Target, thioredoxin from Entomospira: MVKHLTKETFQAAIDEDKLTMVDFWAEWCGPCRMLGPVLDDIAKTMSDKVSVCKVNTDLEQELAMRYNISSIPCVIYFRKGEALRASLGFKPKENFVKEIDELLGK

Starting binder, a 117-residue nanobody (VHH): QVQLQESGGGLVQAGGSLRLSCAASGSISDFNRLGWYRQAPGKQRELVAVILPELTIYADSVKGRFTISRDNAKNTVYLQMDSLRPEDTAVYYCNAGSYSDADPRYWGQGTQVTVSS

A model of the two together, with the target as the first chain:
Amino acid sequence: MVKHLTKETFQAAIDEDKLTMVDFWAEWCGPCRMLGPVLDDIAKTMSDKVSVCKVNTDLEQELAMRYNISSIPCVIYFRKGEALRASLGFKPKENFVKEIDELLGK
Amino acid sequence: QVQLQESGGGLVQAGGSLRLSCAASGSISDFNRLGWYRQAPGKQRELVAVILPELTIYADSVKGRFTISRDNAKNTVYLQMDSLRPEDTAVYYCNAGSYSDADPRYWGQGTQVTVSS
């Protein structure tokens, strides 16, 4: 299940020991809308490996500024509060699967 | 095994500038995460800035004043620190690593920065 984060829930989500991927997106962003189904599939099929979250940059401008989001969609991977990797732009599921597995050491 | 050595620290007056360097004993082009942390006396170590392949992140307290950069040809990471404040006083540590828990992360020995009013 993809979680939608706000500035109030963001820190708790990224502080988890489990790998968390956060998609920074906006309604006006065509490639972001194309990425949605890809992330839904990852959330459904890889829930044992990664938590999938989204941040709407129009609603959460402070978070977007904090992470220097200048291009969307932007997926940032977190664990224990630390940003580990970023992935810019639309990418198919296979790209994210490789990134997830690399981050988990597999 | 990569060794990291920080330099460029010292005493500076508030409002001044310093440039920290972190020289690596090997290539840094293979590292996906390069960063600077700092630790003030009696406090926990905190992130100052980090370079990821497509994103640079700064702590809120230094945004707009500090700039992290890398020079792969020189195997060096830099932290340009402008408009320094007494609150920036700390030991600054360079950190380098790759993507995962399986990959080692390397730390430098630290360089002291002291900002006087």

The site centered on the target's strand residues Glu82 to Leu88, with neighboring Ile76 and Arg79 and the stretch from Met65 to Asn68. The nanobody's CDR2 lay across the strands, arginines from CDR1 and CDR3 paired with target Glu82, and framework residues reached target Met65 and Arg66. Numbering is sequential along each chain and follows no antibody scheme.

All structures here were generated by a model, and the effects on binding were predicted from them, not measured. Each variant was compared with the incumbent, the best design up to that point.

## Glutamate 54 to arginine

The first variant changed CDR2 glutamate 54 to arginine. The glutamate had rested against target Leu88 and hydrogen-bonded to its backbone. The mutation was predicted to be severely damaging, and no reliable bound arrangement emerged. A long, positive side chain may have been unsuited to a spot where an acid could accept a backbone hydrogen bond.

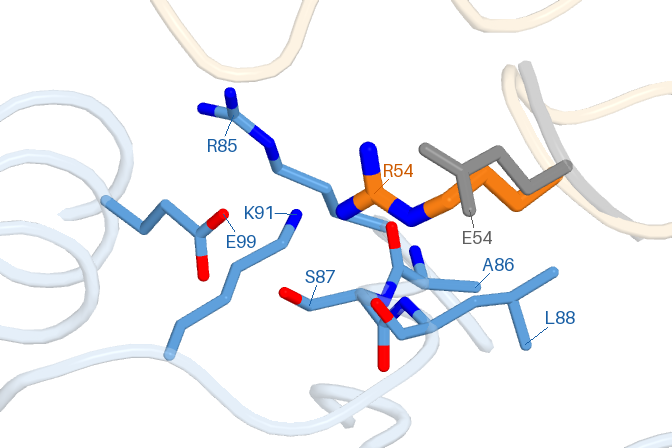
Glutamate 54 to arginine, overlaid on the incumbent's pose near target Ala86 and Leu88, with the old side chain gray, the new one orange and target residues blue. Each close-up shows one of several predicted models, with close polar atoms joined by dashes; the text follows the consensus of the predictions, so the two can differ.

## Leucine 52 to tryptophan

Binder Leu52, also in CDR2, lay against target Ala83, Leu84 and Arg85. Changing it to tryptophan put the variant far behind in the prediction. The model could not place it with confidence, perhaps because the indole was too bulky to sit so close to the strand.

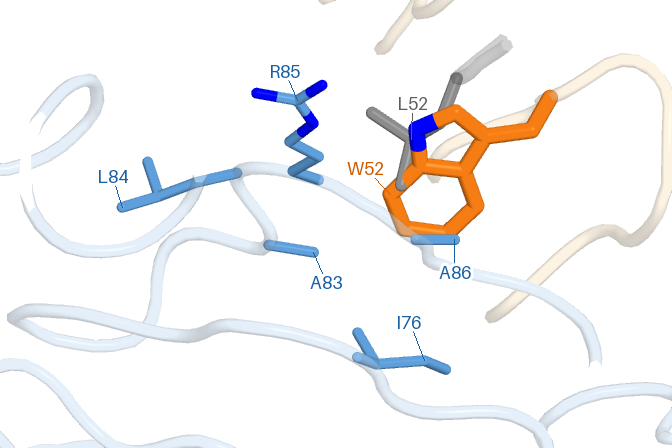
Leucine 52 to tryptophan, with target Ile76 and Ala83 to Ala86.

## Arginine 105 to methionine

In CDR3, arginine 105 to methionine replaced a salt-bridge partner of target Glu82. This variant came out far behind in the prediction, with an uncertain binding geometry. Methionine offered length but no hydrogen-bond donor, which probably made it a poor neighbor for the carboxylate.

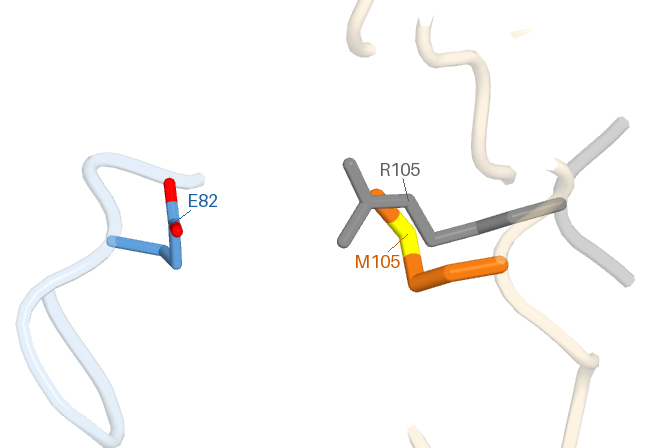
Arginine 105 to methionine beside target Glu82.

## Proline 53 to aspartate

CDR2 proline 53, which had no consistent contact with the target, was changed to aspartate. The mutation was predicted to be advantageous, and the variant became the incumbent.

Asp53 touched target Arg85 and Ala86 and hydrogen-bonded to the Ala86 backbone. Binder Asn32 gained a hydrogen bond to the target's Leu84 backbone, and binder Leu55 reached target Cys74. Meanwhile, binder Arg33, Tyr37 and Glu54 lost hydrogen bonds to target Ala83, Glu82 and Leu88, respectively. A short polar anchor on the strand apparently outweighed those losses.

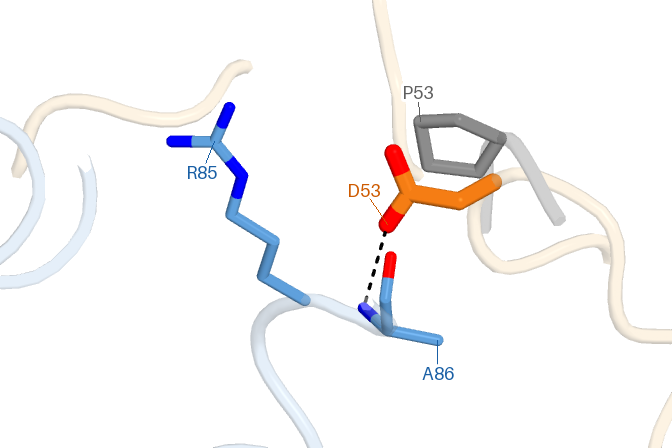
Proline 53 to aspartate beside target Arg85 and Ala86.

## Leucine 55 to alanine

Leucine 55 to alanine shortened a CDR2 side chain nestled against target Cys74, Ile76 and Ala86. The prediction put this variant far behind, without a dependable pose. A methyl group was probably too small to cover that hydrophobic patch.

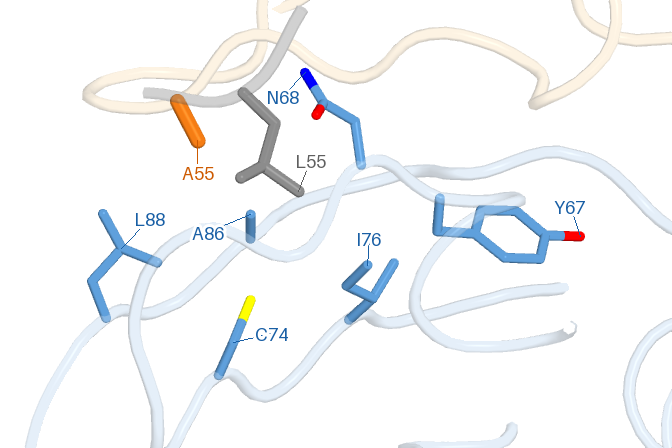
Leucine 55 to alanine among target residues including Cys74, Ile76 and Ala86.

## Arginine 105 to proline

The binder's salt bridge from position 105 to target Glu82 was altered again, with arginine 105 to proline. This was predicted to be damaging. Proline only grazed Glu82 and, like methionine, had no hydrogen bond to donate, a likely cause of the setback.

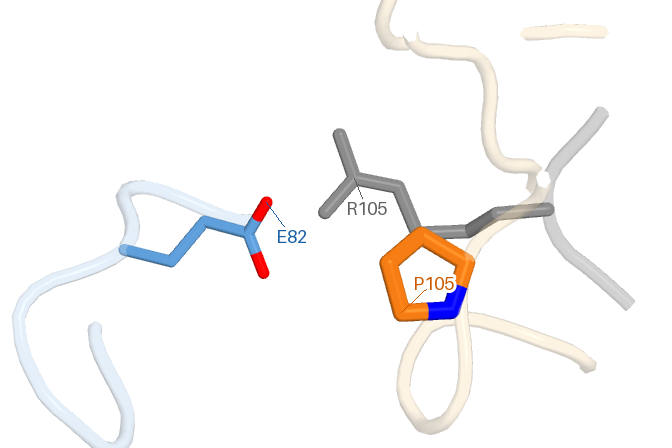
Arginine 105 to proline near target Glu82.

## Tyrosine 99 to phenylalanine

Tyrosine 99 to phenylalanine removed the hydroxyl from a CDR3 ring that leaned on target Arg85. The variant came out behind in the prediction, although the ring still met Arg85 and also touched target Glu102. The contacts did not explain the result, but the hydroxyl may have suited these charged surroundings.

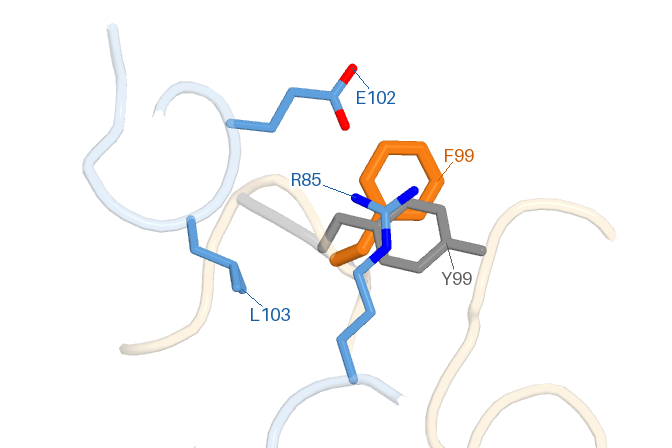
Tyrosine 99 to phenylalanine, with target Arg85, Glu102 and Leu103.

## Arginine 105 to serine

Binder Arg105, still paired with target Glu82, was next changed to serine. The variant came out ahead in the prediction and took over as incumbent.

Ser105 hydrogen-bonded to Glu82. In the framework, Tyr37 settled against target Glu82 and bonded to the target's Ala83 backbone, while Asp60 came up against target Arg66. Binder Asp53 lost touch with target Arg85, as did binder Leu55 with target Cys74. Taken with methionine and proline, this suggested that position 105 needed a hydrogen-bond donor more than a charge, and that a small one let the framework approach.

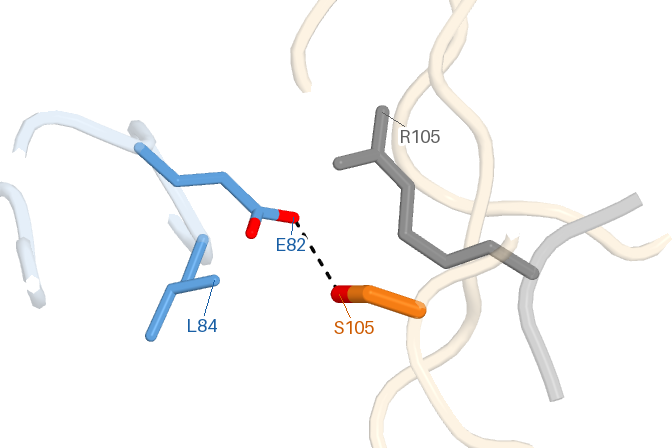
Arginine 105 to serine, with target Glu82 and Leu84.

## Leucine 52 to phenylalanine

By now binder Leu52 spanned target Ala83 to Ala86. Leucine 52 to phenylalanine was predicted to be damaging. The ring met the same residues, and binder Leu55 gained contact with target Leu88. However, binder Asn32 lost its bond to the target's Leu84 backbone, and binder Asp53 came away from target Ala86. As with tryptophan, bulk seemed the problem, here probably lifting neighbors off the strand.

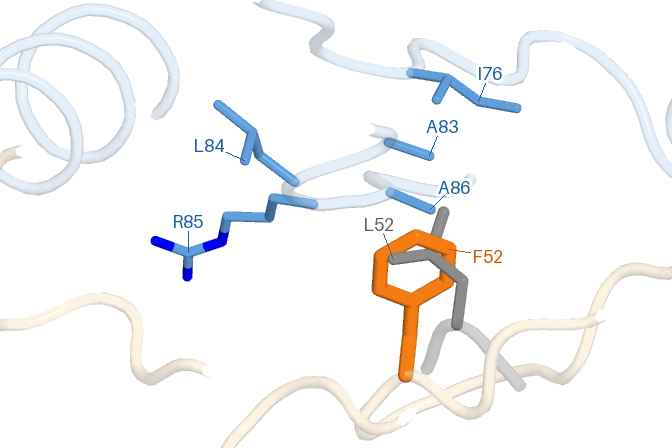
Leucine 52 to phenylalanine against target Ala83 to Ala86.

## Arginine 33 to leucine

CDR1 Arg33 formed a salt bridge with target Glu82, lay along target Leu84 and hydrogen-bonded to its backbone. With arginine 33 to leucine, the variant fell far behind in the prediction, and its placement was unresolved. Leucine could supply nonpolar surface but presumably nothing to replace the polar interactions.

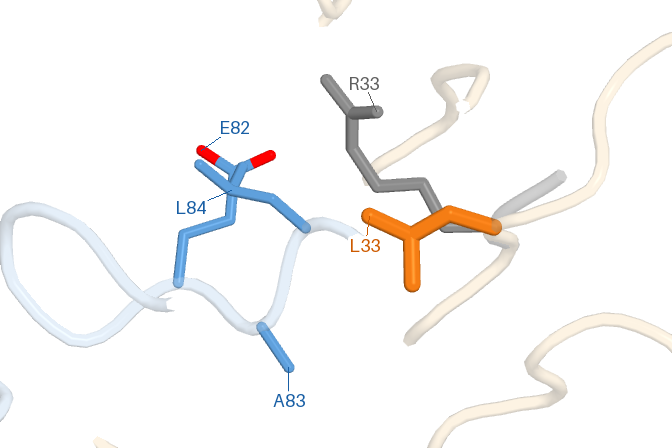
Arginine 33 to leucine, overlaid on the incumbent's pose near target Glu82 to Leu84.

## Arginine 33 to histidine

Arginine 33 to histidine changed the same binder contact with target Glu82 and Leu84. It was predicted to be heavily damaging, again leaving no trustworthy pose. Although polar, histidine is shorter and mostly uncharged at neutral pH, so it probably could not engage both residues as arginine had.

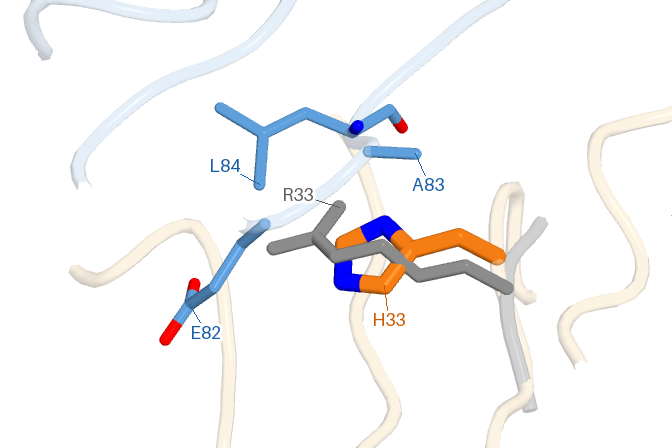
Arginine 33 to histidine near target Glu82 to Leu84.

## Isoleucine 57 to proline

CDR2 isoleucine 57, which rested on target Tyr67, was changed to proline. The prediction put the variant ahead, making it the new incumbent. Proline kept the Tyr67 contact, and binder Tyr58 gained a backbone-to-backbone hydrogen bond with target Arg66. Binder Asp60 lost its close fit against that arginine. The proline ring may have held the main chain in a shape suited to the new bond.

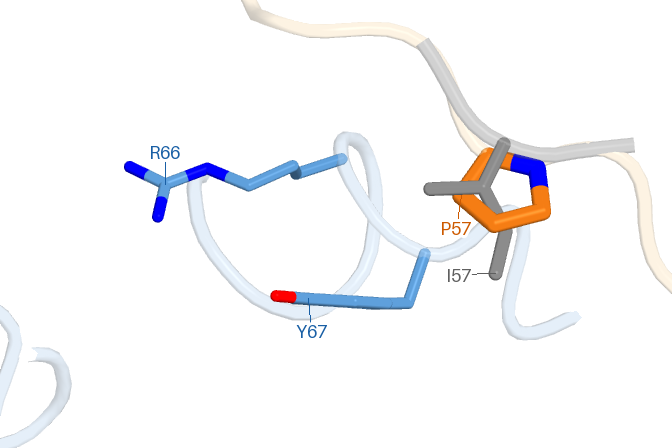
Isoleucine 57 to proline, with target Arg66 and Tyr67.

## Tyrosine 58 to aspartate

Binder Tyr58 met target Arg66 through that backbone bond. Tyrosine 58 to aspartate was predicted to be very damaging, and the model found no convincing complex. A backbone contact alone could not account for this. The ring may have supported the nanobody's own structure, a role that an acid could not fill even with an arginine nearby.

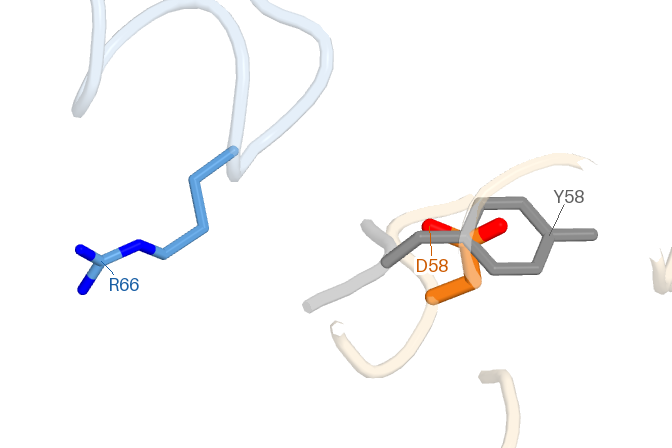
Tyrosine 58 to aspartate beside target Arg66.

## Proline 57 to valine

Proline 57 to valine put a branched side chain back where the binder touched target Tyr67. This variant came out behind in the prediction. Valine still met Tyr67, but binder Asp53 lost its close fit against target Ala86. Since isoleucine, valine and proline all reached the tyrosine, proline's advantage probably lay in shaping CDR2.

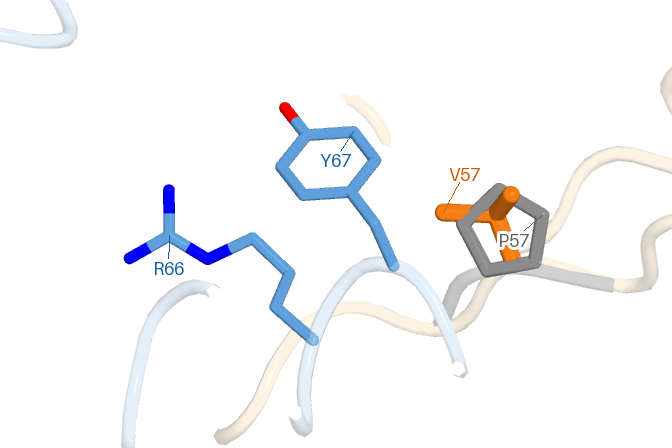
Proline 57 to valine, with target Arg66 and Tyr67.

## Asparagine 95 to serine

At the base of CDR3, Asn95 pressed against target Glu82 and hydrogen-bonded to it. Asparagine 95 to serine was predicted to be advantageous and was carried forward. Serine kept the hydrogen bond with less bulk. Binder Ala102 now touched target Leu84, and binder Asp103 lay against target Arg79 in a salt bridge. The smaller donor may have allowed CDR3 to settle closer.

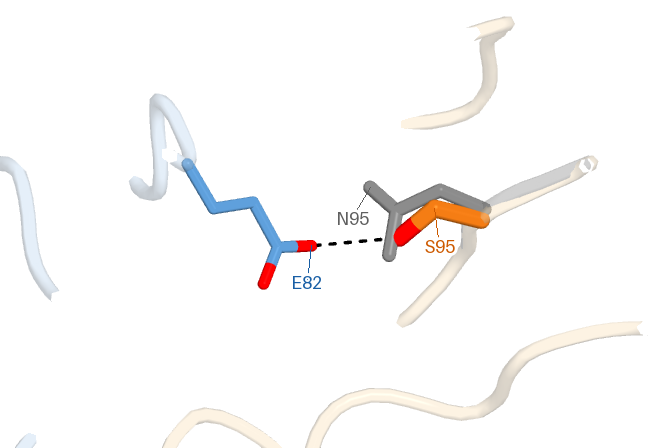
Asparagine 95 to serine beside target Glu82.

## Aspartate 53 to phenylalanine

Binder Asp53 sat against target Ala86 and bonded to its backbone. Changing it to phenylalanine left the variant far behind in the prediction, with no secure placement. The ring could not make that hydrogen bond and, being much larger than either aspartate or the original proline, may also have crowded the strand.

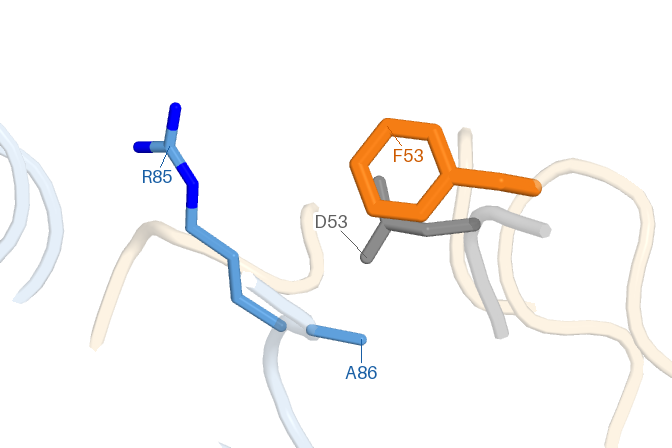
Aspartate 53 to phenylalanine, overlaid on the incumbent's pose near target Arg85 and Ala86.

## Arginine 33 to lysine

Arginine 33 to lysine kept the charge of the binder residue that paired with target Glu82 and lay along target Leu84. The mutation was predicted to be strongly damaging. Lysine retained the salt bridge and the Leu84 contact, but binder Ala102 left target Leu84 and Leu103, and binder Asp103 no longer fitted closely against target Arg79. Charge alone was evidently insufficient. Arginine's flat guanidinium group, absent from all the replacements, may have helped organize the neighboring CDR3.

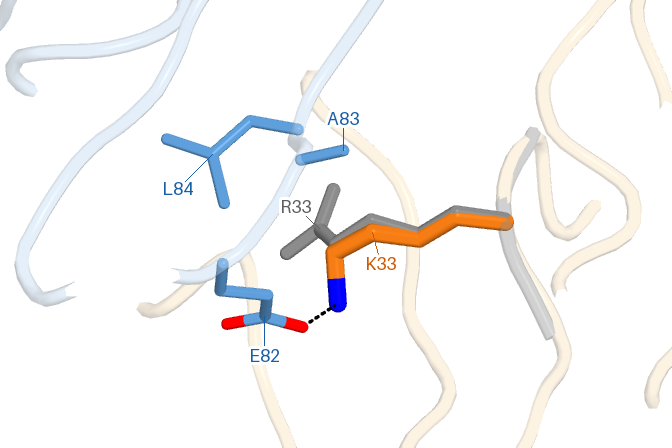
Arginine 33 to lysine near target Glu82 to Leu84.

## The final design

The best design overall combined proline 53 to aspartate, isoleucine 57 to proline, asparagine 95 to serine and arginine 105 to serine. It came out far ahead of the starting nanobody in the prediction, with a confidently modelled interface.

Final sequence: QVQLQESGGGLVQAGGSLRLSCAASGSISDFNRLGWYRQAPGKQRELVAVILDELTPYADSVKGRFTISRDNAKNTVYLQMDSLRPEDTAVYYCSAGSYSDADPSYWGQGTQVTVSS

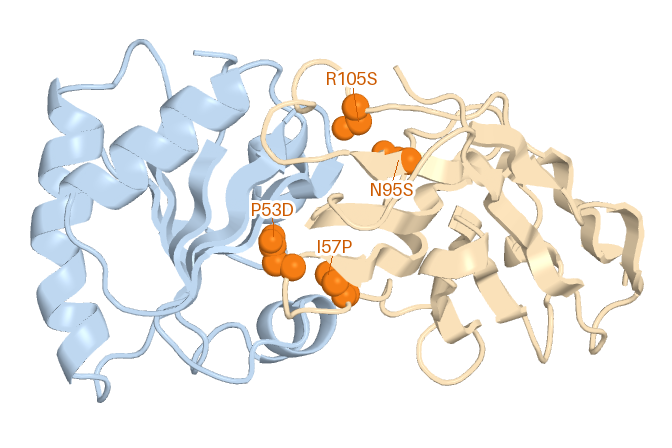
The final complex, with the target pale blue, the binder pale orange and side chains that differ from the start as orange spheres.

## What this target wants

Around target Glu82, the predictions favored arginine at binder position 33 and small hydrogen-bond donors, the serines, at 95 and 105. They disfavored leucine, histidine and even lysine at 33, and methionine or proline at 105.

Along the target's Ala83 to Leu88 strand, they favored a close-fitting CDR2: leucine at 52, aspartate at 53 to bond with the backbone, glutamate over arginine at 54, and leucine at 55 to cover target Ile76 and Ala86. Aromatic bulk at 52 or 53 and trimming 55 to alanine were the changes to avoid.

Near target Arg66 and Tyr67, the predictions preferred proline at binder position 57 and tyrosine over aspartate at 58. Against target Arg85, they preferred tyrosine to phenylalanine at binder position 99. Throughout, keeping a residue's own contacts did not ensure a good predicted result, and the favored side chains often also let their neighbors reach the target.